The target is bacterial thioredoxin.

Target sequence: MATQTLTQQNFDETVTGNDVVLVDFWADWCGPCKQFAPTFEKSSENHPDVVFGKVDTEAEQGLAAAANIRSIPTLMAFREGVLVFAQPGALPQSALEDLVGQVKALDMDEVRKQIAEQQAASE

Starting antibody Fv, with each chain numbered sequentially (H: marks heavy-chain residues, L: marks light-chain residues, and target residues have no prefix): VH: EVQLVQSGAEVKKPGSSVKVSCKASGGNFKKLVISWVRQAPGQGLEWMGGIIPIFEIVNYAQKFQGRVTITADESTSTAYMELSSLRSEDTAVYYCARGDPAMLTTPWLVASWGQGTLVTVSS VL: NFMLTQPHSVSESPGKTVTISCTRSSGSILLSFVYWYQQRPGSAPTTVIYRDINRPSGVPDRFSGSIDSSSNSASLTISGLKTEDEADYYCQSADIIQSIGVFGGGTKLTVL

Predicted complex (target, then binder):
């Protein structure tokens, strides 16, 4: 039933310690962020096995900068600690539900293989 | 296996609009990622924007924001790009392009290309 | 937000090897995969390298991709050059957070 506040102190442990984490980067002055908040909250209630984290970009300016956030809302998804989705803007309810499903369905062996191939290419 | 077939060449007057179609065959259209890329005569490739129908996401390059509209019609498996307020410098070949289906974080990187649509803007 | 810089042109003789660079102006080249496209005159581009190093079916193994993190660049290497390789070559990467695609300026390869 609840979204979770993420801060510079708990962000890394939350993302690495949970199978699926979605993150909504927002601020009080942002009208579209406030319109998206109920949608994000409702999806959190549908998926108790998924962490729905919220980062207040005004309170967490260092975290937002480290994440290279340049517009809000911005939605990210992590699977097994790996960033697998990032988009500026909000999603409608049905699209957010589809996103959760697709993140869960990712072949993480293939994803990790691609990351390993990229690292080998850089050497 | 996914084939992209674009509408035919068009000649337009300055100030008008053009709408180019991109029909996809093969695969699940809702899950496709479609970019639009243009190329003026003798110039390089320029990303205009793209659409991810399953997430209801449309992104535009800043240069085209306000003049370009990208849409999709699932019933006909067709994506569209409409460019308004045409000028002579909009004369170009316009390509639709399919993103790499394995890449949620980099949807705009091209796996396969449409044949291109020449749009000529002249008085 | 960032640019990808390619040489305007390169040339080399048949049978030789050419390398085309693609340098990212800000942020690490490792933040997103690099794709390479070949465009022959009058034709649509075709993908010749995907995800840094991989060749689509039908692309000869004399085409190879590489990344050099120390110079923040990607490279396309074509060995055993043939006259049919004469084309324009483009790299592409993405800003994964802003969700935009970025093309390099293109390189005209001449095979003399």
């Amino acid at each position: 039933m609840a979204t979770q506040t993420l801060t510079q102190q708990n962000f890394d442990e939350t993302v690495t310690g949970n199978d699926v984490v979605l993150v909504d980067f927002w601020a009080d002055w942002c009208g579209p962020c406030k319109q998206f908040a109920p949608t994000f909250e409702k999806s959190s209630e549908n998926h108790p096995d998924v962490v729905f984290g919220k980062v207040d970009t005004e309170a967490e300016q260092g975290l937002a900068a480290a994440a290279n956030i340049r517009s809000i809302p911005t939605l990210m998804a992590f699977r097994e600690g790996v960033l697998v989705f990032a988009q500026p803007g909000a999603l409608p309810q049905s699209a957010l539900e589809d996103l959760v499903g697709q993140v869960k369905a990712l072949d993480m062996d293939e994803v990790r293989k691609q990351i390993a191939e990229q690292q080998a290419a850089s050497e | 296996e996914v084939q992209l077939v674009q509408s035919g060449a068009e000649v337009k007057k300055p100030g008008s609009s053009v709408k180019v179609s991109c029909k996809a065959s093969g695969g699940n259209f809702k899950k496709l990622v479609i970019s639009w890329v243009r190329q003026a005569p003798g110039q390089g490739l320029e990303w205009m924007g793209g659409i991810i129908p399953i997430f209801e996401i449309v992104n535009y390059a800043q240069k085209f924001q306000g003049r370009v509209t990208i849409t999709a019609d699932e019933s006909t498996s067709t994506a569209y790009m409409e460019l308004s307020s045409l000028r002579s410098e909009d004369t170009a070949v316009y390509y639709c392009a399919r993103g790499d289906p394995a890449m949620l974080t980099t949807p705009w990187l091209v796996a396969s290309w449409g044949q291109g649509t020449l749009v000529t803007v002249s008085s | 937000n960032f640019m990808l810089t390619q040489p305007h042109s390169v040339s080399e003789s048949p049978g030789k090897t050419v390398t085309i660079s693609c340098t990212r102006s800000s942020g690490s080249i490792l933040l997103s995969f690099v794709y390479w496209y070949q465009q022959r005159p009058g034709s649509a581009p075709t993908t010749v390298i995907y995800r840094d190093i991989n060749r689509p079916s039908g692309v000869p193994d004399r085409f190879s991709g590489s990344i050099d993190s120390s110079s923040n660049s990607a490279s396309l290497t074509i060995s055993g050059l043939k006259t049919e390789d004469e084309a324009d070559y483009y790299c592409q990467s993405a800003d994964i957070i802003q969700s935009i695609g970025v093309f390099g300026g293109g390189t005209k390869l001449t095979v003399l």

All structures and binding outcomes described here are computed predictions rather than measurements.

## Round 1: H:I57R and H:W108G

With H:I57R and H:W108G together, predicted binding suffers greatly relative to the parent, the best design so far. In the parent, H:I57 of CDR-H2 rests against F85, Q87 and L91, while H:W108 of CDR-H3 makes no stable target contact. The variant cannot be placed reliably on the target. A charge on a largely nonpolar patch could be responsible, as could a loop loosened by glycine.

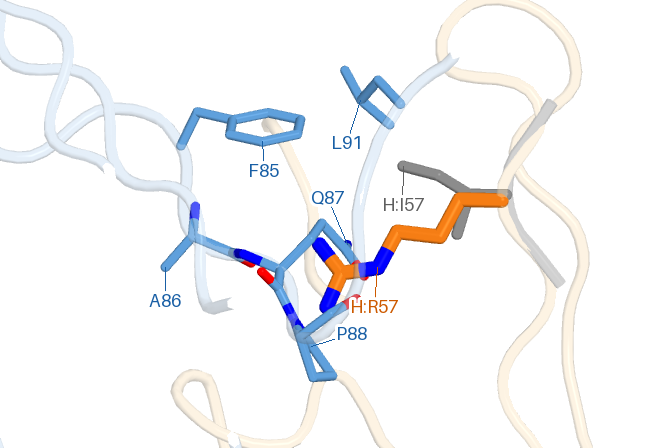
H:I57R is overlaid on the parent's pose near F85, Q87 and L91, with the old side chain gray, the new one orange and target residues blue. Each close-up shows one of several predicted models, with close polar atoms joined by dashes; a bond that most other predictions lack is treated as absent in the text.

## Round 2: H:I57N

Against the target, the H:I57N form is predicted to perform far worse than the parent. Asparagine loses F85 and only grazes Q87, P88 and L91. Since it is close to isoleucine in size, its polarity is the likelier problem.

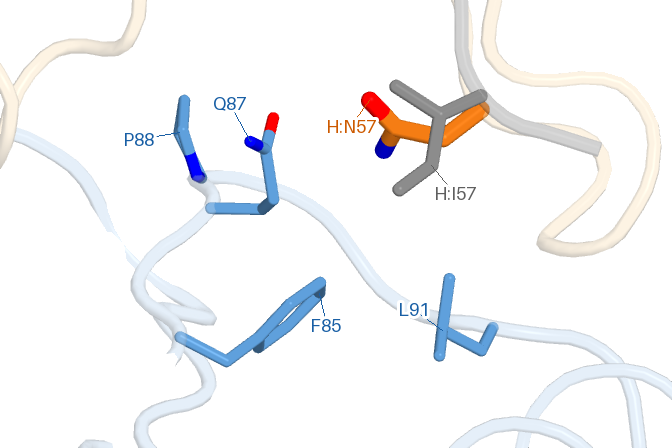
H:I57N is shown with F85, Q87, P88 and L91.

## Round 3: L:R51H

Taken alone, the L:R51H variant is expected to bind about as tightly as the parent, which is retained. Histidine preserves this CDR-L2 position's packing against Q114, and a backbone hydrogen bond appears from L:S32 to Q118. Arginine seems dispensable in this setting.

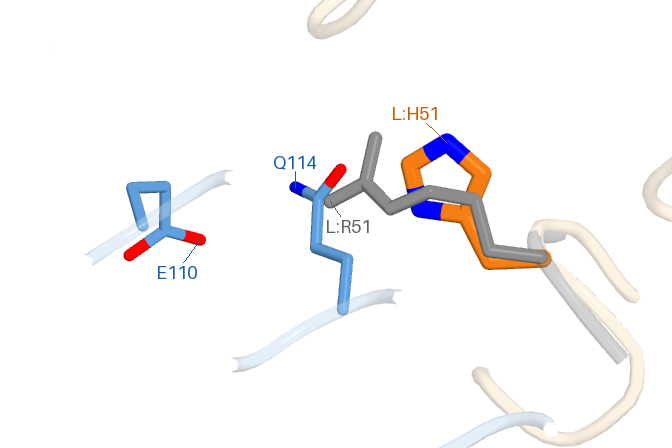
L:R51H is shown beside E110 and Q114.

## Round 4: L:F33R and L:R51P

Pairing L:F33R with L:R51P brings little apparent change in computed affinity, and the parent stands. In CDR-L1, L:R33 lies against Q114 and Q118 as phenylalanine did, adding a hydrogen bond to the Q114 backbone. L:P51 gives up Q114 and merely brushes E117, while L:S32 again bonds to Q118. These gains and losses may cancel.

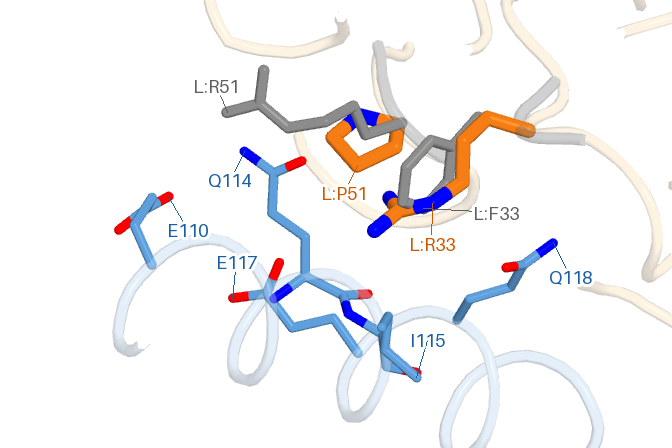
L:F33R and L:R51P appear with Q114, E117 and Q118.

## Round 5: H:A102L

With H:A102L, predicted binding improves greatly, and the variant becomes the parent. Alanine at this CDR-H3 position has no steady contact, whereas leucine reaches E110, V111 and Q114 on a target helix. H:M103 also settles against V84 and V111, and H:I54 against Q102, although H:L104 leaves L106. The larger nonpolar side chain probably fills a gap and helps seat the loop.

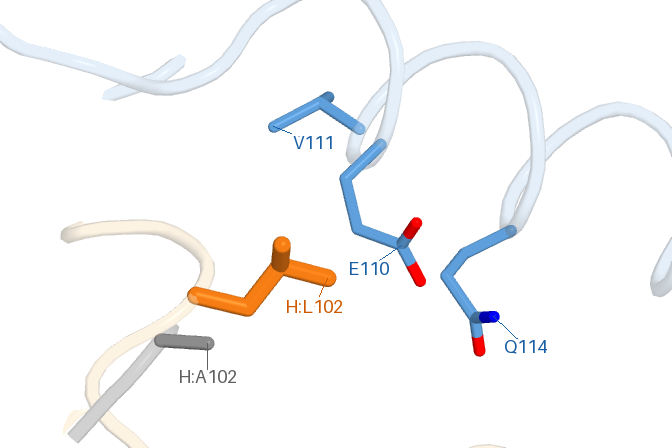
H:A102L is shown with E110, V111 and Q114.

## Round 6: H:M103V

The H:M103V form is modelled as performing worse against the target than the parent. Methionine spans V84 and V111, but valine holds neither. H:L104 also loses a backbone hydrogen bond to V84, H:L102 leaves V111, and H:I54 leaves Q102. Methionine's reach and flexibility appear to support the surrounding interface.

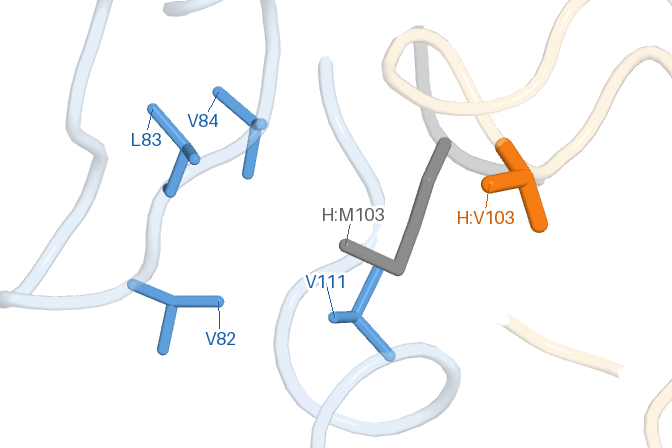
H:M103V is drawn with V82, L83, V84 and V111.

## Round 7: H:K30R and H:I57V

Taken together, H:K30R and H:I57V are expected to tighten binding, and both are carried forward. In CDR-H1, lysine scarcely reaches D98, whereas arginine forms a salt bridge with it. H:V57 keeps Q87 but gives up F85 and L91, and H:L104 regains L106. The salt bridge is a plausible source of the gain, although neither edit is tested alone.

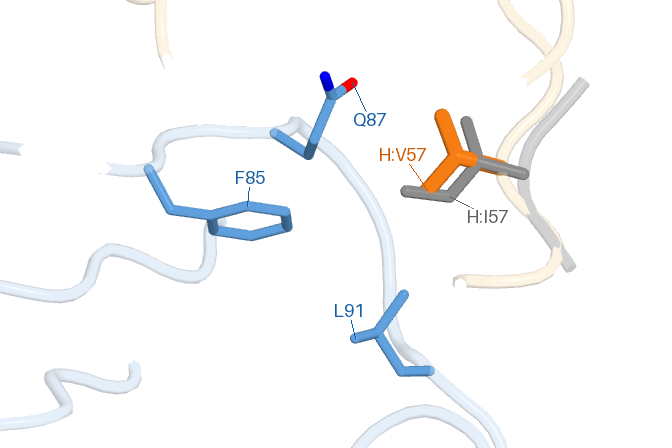
H:I57V is shown with F85, Q87 and L91.

## Round 8: H:I54T

For H:I54T, the prediction flags a large affinity loss. The CDR-H2 isoleucine packs against D98 and Q102; threonine hydrogen-bonds to them instead, and H:L104 loses L106. Polar groups must shed water to pair at an interface, so the new bonds may not repay the lost nonpolar packing.

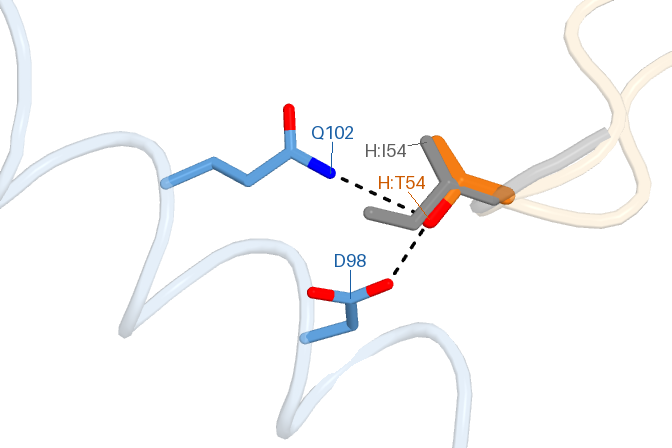
H:I54T appears beside D98 and Q102.

## Round 9: H:P107L

With H:P107L, predicted binding is essentially unaffected, and the edit is not kept. The CDR-H3 proline only skims Q87, and leucine has no persistent contact. Elsewhere, H:F55 gains D98, H:M103 takes over L106 from H:L104, L:R51 forms a salt bridge with E110, and H:T105 loses L83. The rearrangement seems to balance out.

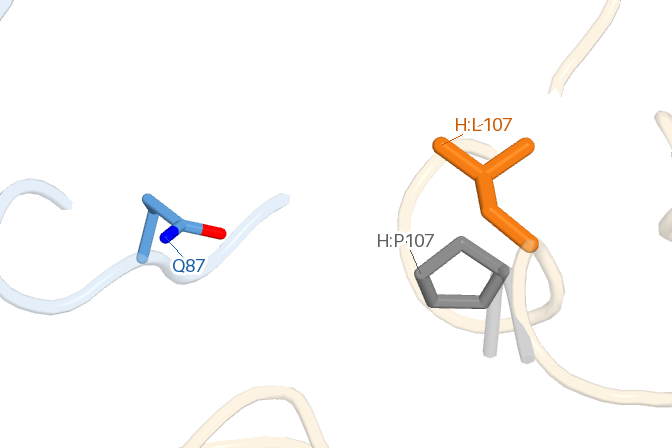
H:P107L is shown near Q87.

## Round 10: L:S99N

Against the target, the L:S99N form is predicted to fare far worse than the parent. The CDR-L3 serine hydrogen-bonds to Q87, while the variant has no dependable pose. Asparagine can also form hydrogen bonds, which suggests that size or geometry matters here, though no new contacts are available to confirm it.

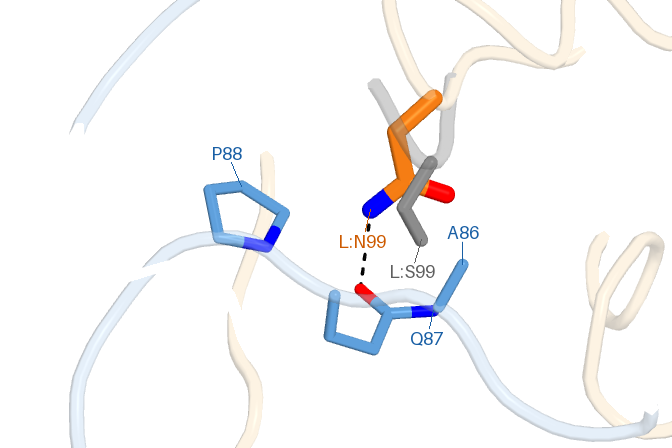
L:S99N is drawn with A86, Q87 and P88.

## Round 11: H:L104T

On its own, the H:L104T variant is expected to bind less tightly than the parent. Leucine contacts F85 and L106 while its backbone pairs with that of V84; threonine retains only a faint contact with V84. H:T105 also loses its backbone bond to V84, H:M103 leaves V111, and L:L30 stops packing against Q118. New contacts from L:I53 and L:I67 to A121 do not compensate. Leucine probably anchors CDR-H3 along the target strand.

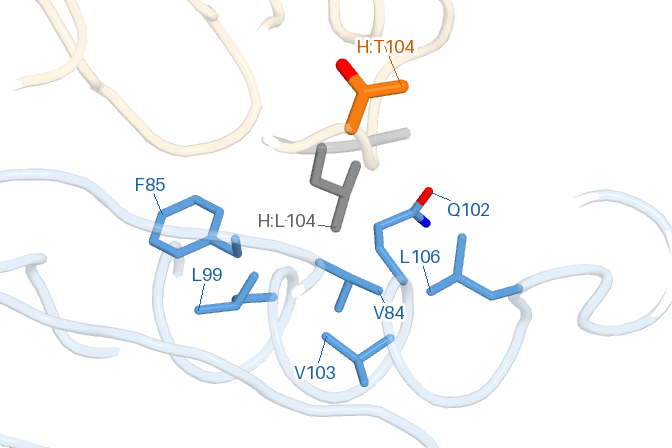
H:L104T is shown with V84, F85, Q102 and L106.

## Round 12: H:V57N and L:S99T

Combining H:V57N with L:S99T signals a large loss in computed affinity. Both parent residues meet Q87, valine by packing and serine by a hydrogen bond, and the variant's placement is uncertain. Given round 2, H:N57 could account for the loss, so the effect of L:T99 remains unresolved.

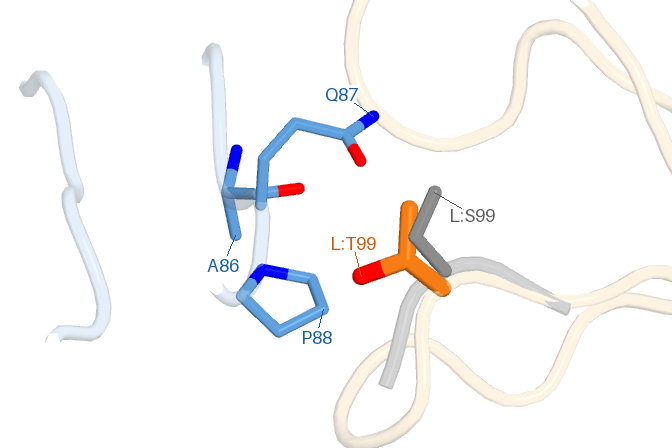
L:S99T is overlaid on the parent's pose near A86, Q87 and P88.

## Round 13: H:V33A and L:D52S

With H:V33A and L:D52S, predicted binding improves, and both enter the parent. Neither H:V33 nor H:A33, in CDR-H1, contacts the target steadily. In CDR-L2, L:S52 packs against and hydrogen-bonds to Q118 just as aspartate did. L:F33 gains I115, while H:L104 loses L106. These contacts do not clearly explain the gain or assign it to either edit.

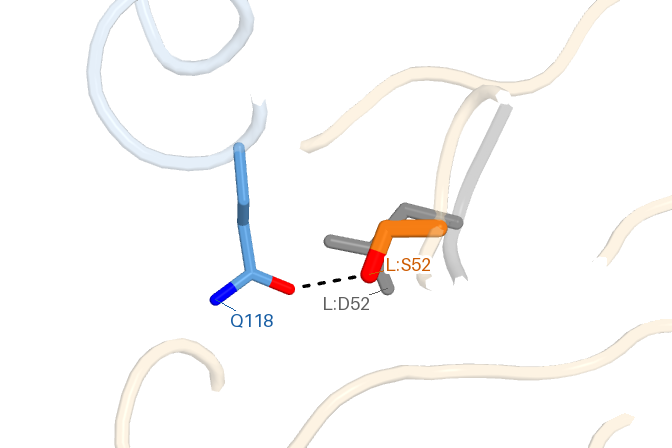
L:D52S is shown beside Q118.

## Round 14: H:I54T and H:L102Y

The form carrying H:I54T and H:L102Y is modelled as performing worse than the parent. H:T54 trades packing against D98 and Q102 for a hydrogen bond to Q102, and H:Y102 keeps Q114 but loses E110 and V111. H:M103 loses its packing and H:L104 its backbone bond at V84, with H:L104 also shifting from Q102 to L106. Tyrosine may fit poorly, but H:I54T is already unfavorable alone in round 8.

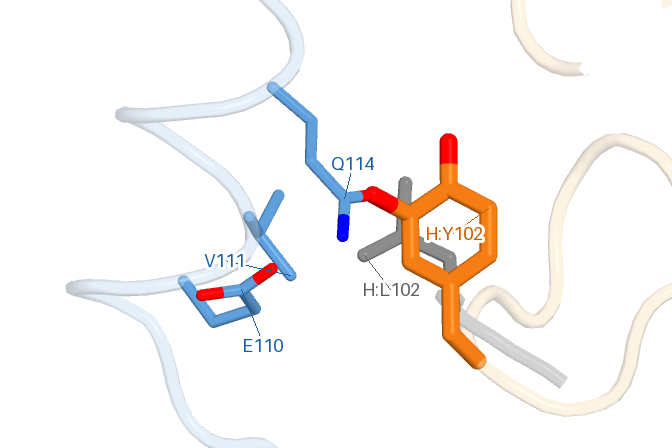
H:L102Y appears with E110, V111 and Q114.

## Round 15: L:R51S and L:Q98W

Taken together, L:R51S and L:Q98W are expected to bind the target far less tightly than the parent does. L:S51 loses the E110 salt bridge and hardly meets Q114. In CDR-L3, L:W98 keeps R70 and adds S71 but forfeits the hydrogen bond to the N68 backbone, while L:I97 leaves M76. Earlier tolerance at L:R51 casts suspicion on tryptophan, although that earlier parent lacked the salt bridge.

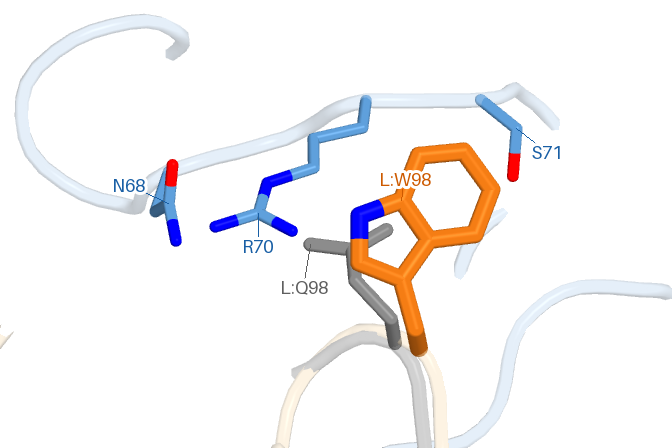
L:Q98W is shown with N68, R70 and S71.

## The resulting design

The best design overall comes from round 13. It carries H:K30R, H:V33A, H:I57V, H:A102L and L:D52S, and is predicted to bind far better than the starting Fv.

Final sequence: VH: EVQLVQSGAEVKKPGSSVKVSCKASGGNFRKLAISWVRQAPGQGLEWMGGIIPIFEVVNYAQKFQGRVTITADESTSTAYMELSSLRSEDTAVYYCARGDPLMLTTPWLVASWGQGTLVTVSS VL: NFMLTQPHSVSESPGKTVTISCTRSSGSILLSFVYWYQQRPGSAPTTVIYRSINRPSGVPDRFSGSIDSSSNSASLTISGLKTEDEADYYCQSADIIQSIGVFGGGTKLTVL

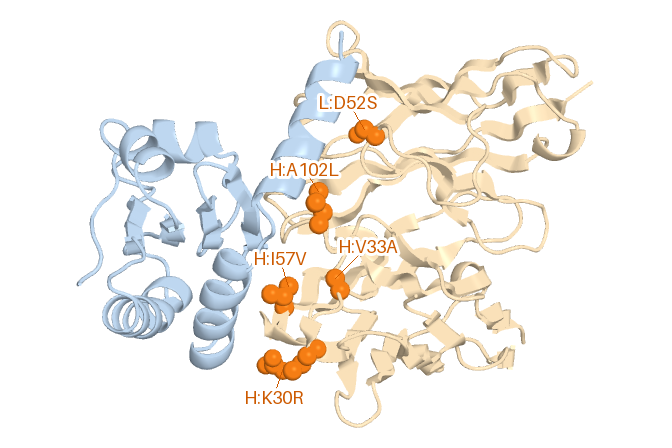
The final complex is shown with the target pale blue, the binder pale orange and side chains that differ from the start as orange spheres.

The predictions favor a nonpolar CDR-H3 segment with sufficient reach: H:L102 against the helix around V111, H:M103 spanning V84 and V111, and H:L104 against F85, with H:L104 and H:T105 pairing with the V84 backbone. They also favor aliphatic side chains at H:I54, against D98 and Q102, and at H:V57, against Q87, where the small hydroxyl-bearing L:S99 supplies a hydrogen bond. The salt bridge from H:R30 to D98 and the hydrogen bond from L:Q98 to N68 look useful, though their support comes only from paired edits.

L:R51, L:F33 and H:P107 appear more permissive, at least in some backgrounds. The predictions disfavor shortening H:L102 or H:M103, enlarging L:S99 to asparagine, and placing polar side chains at H:I54, H:V57 or H:L104, even where new hydrogen bonds result.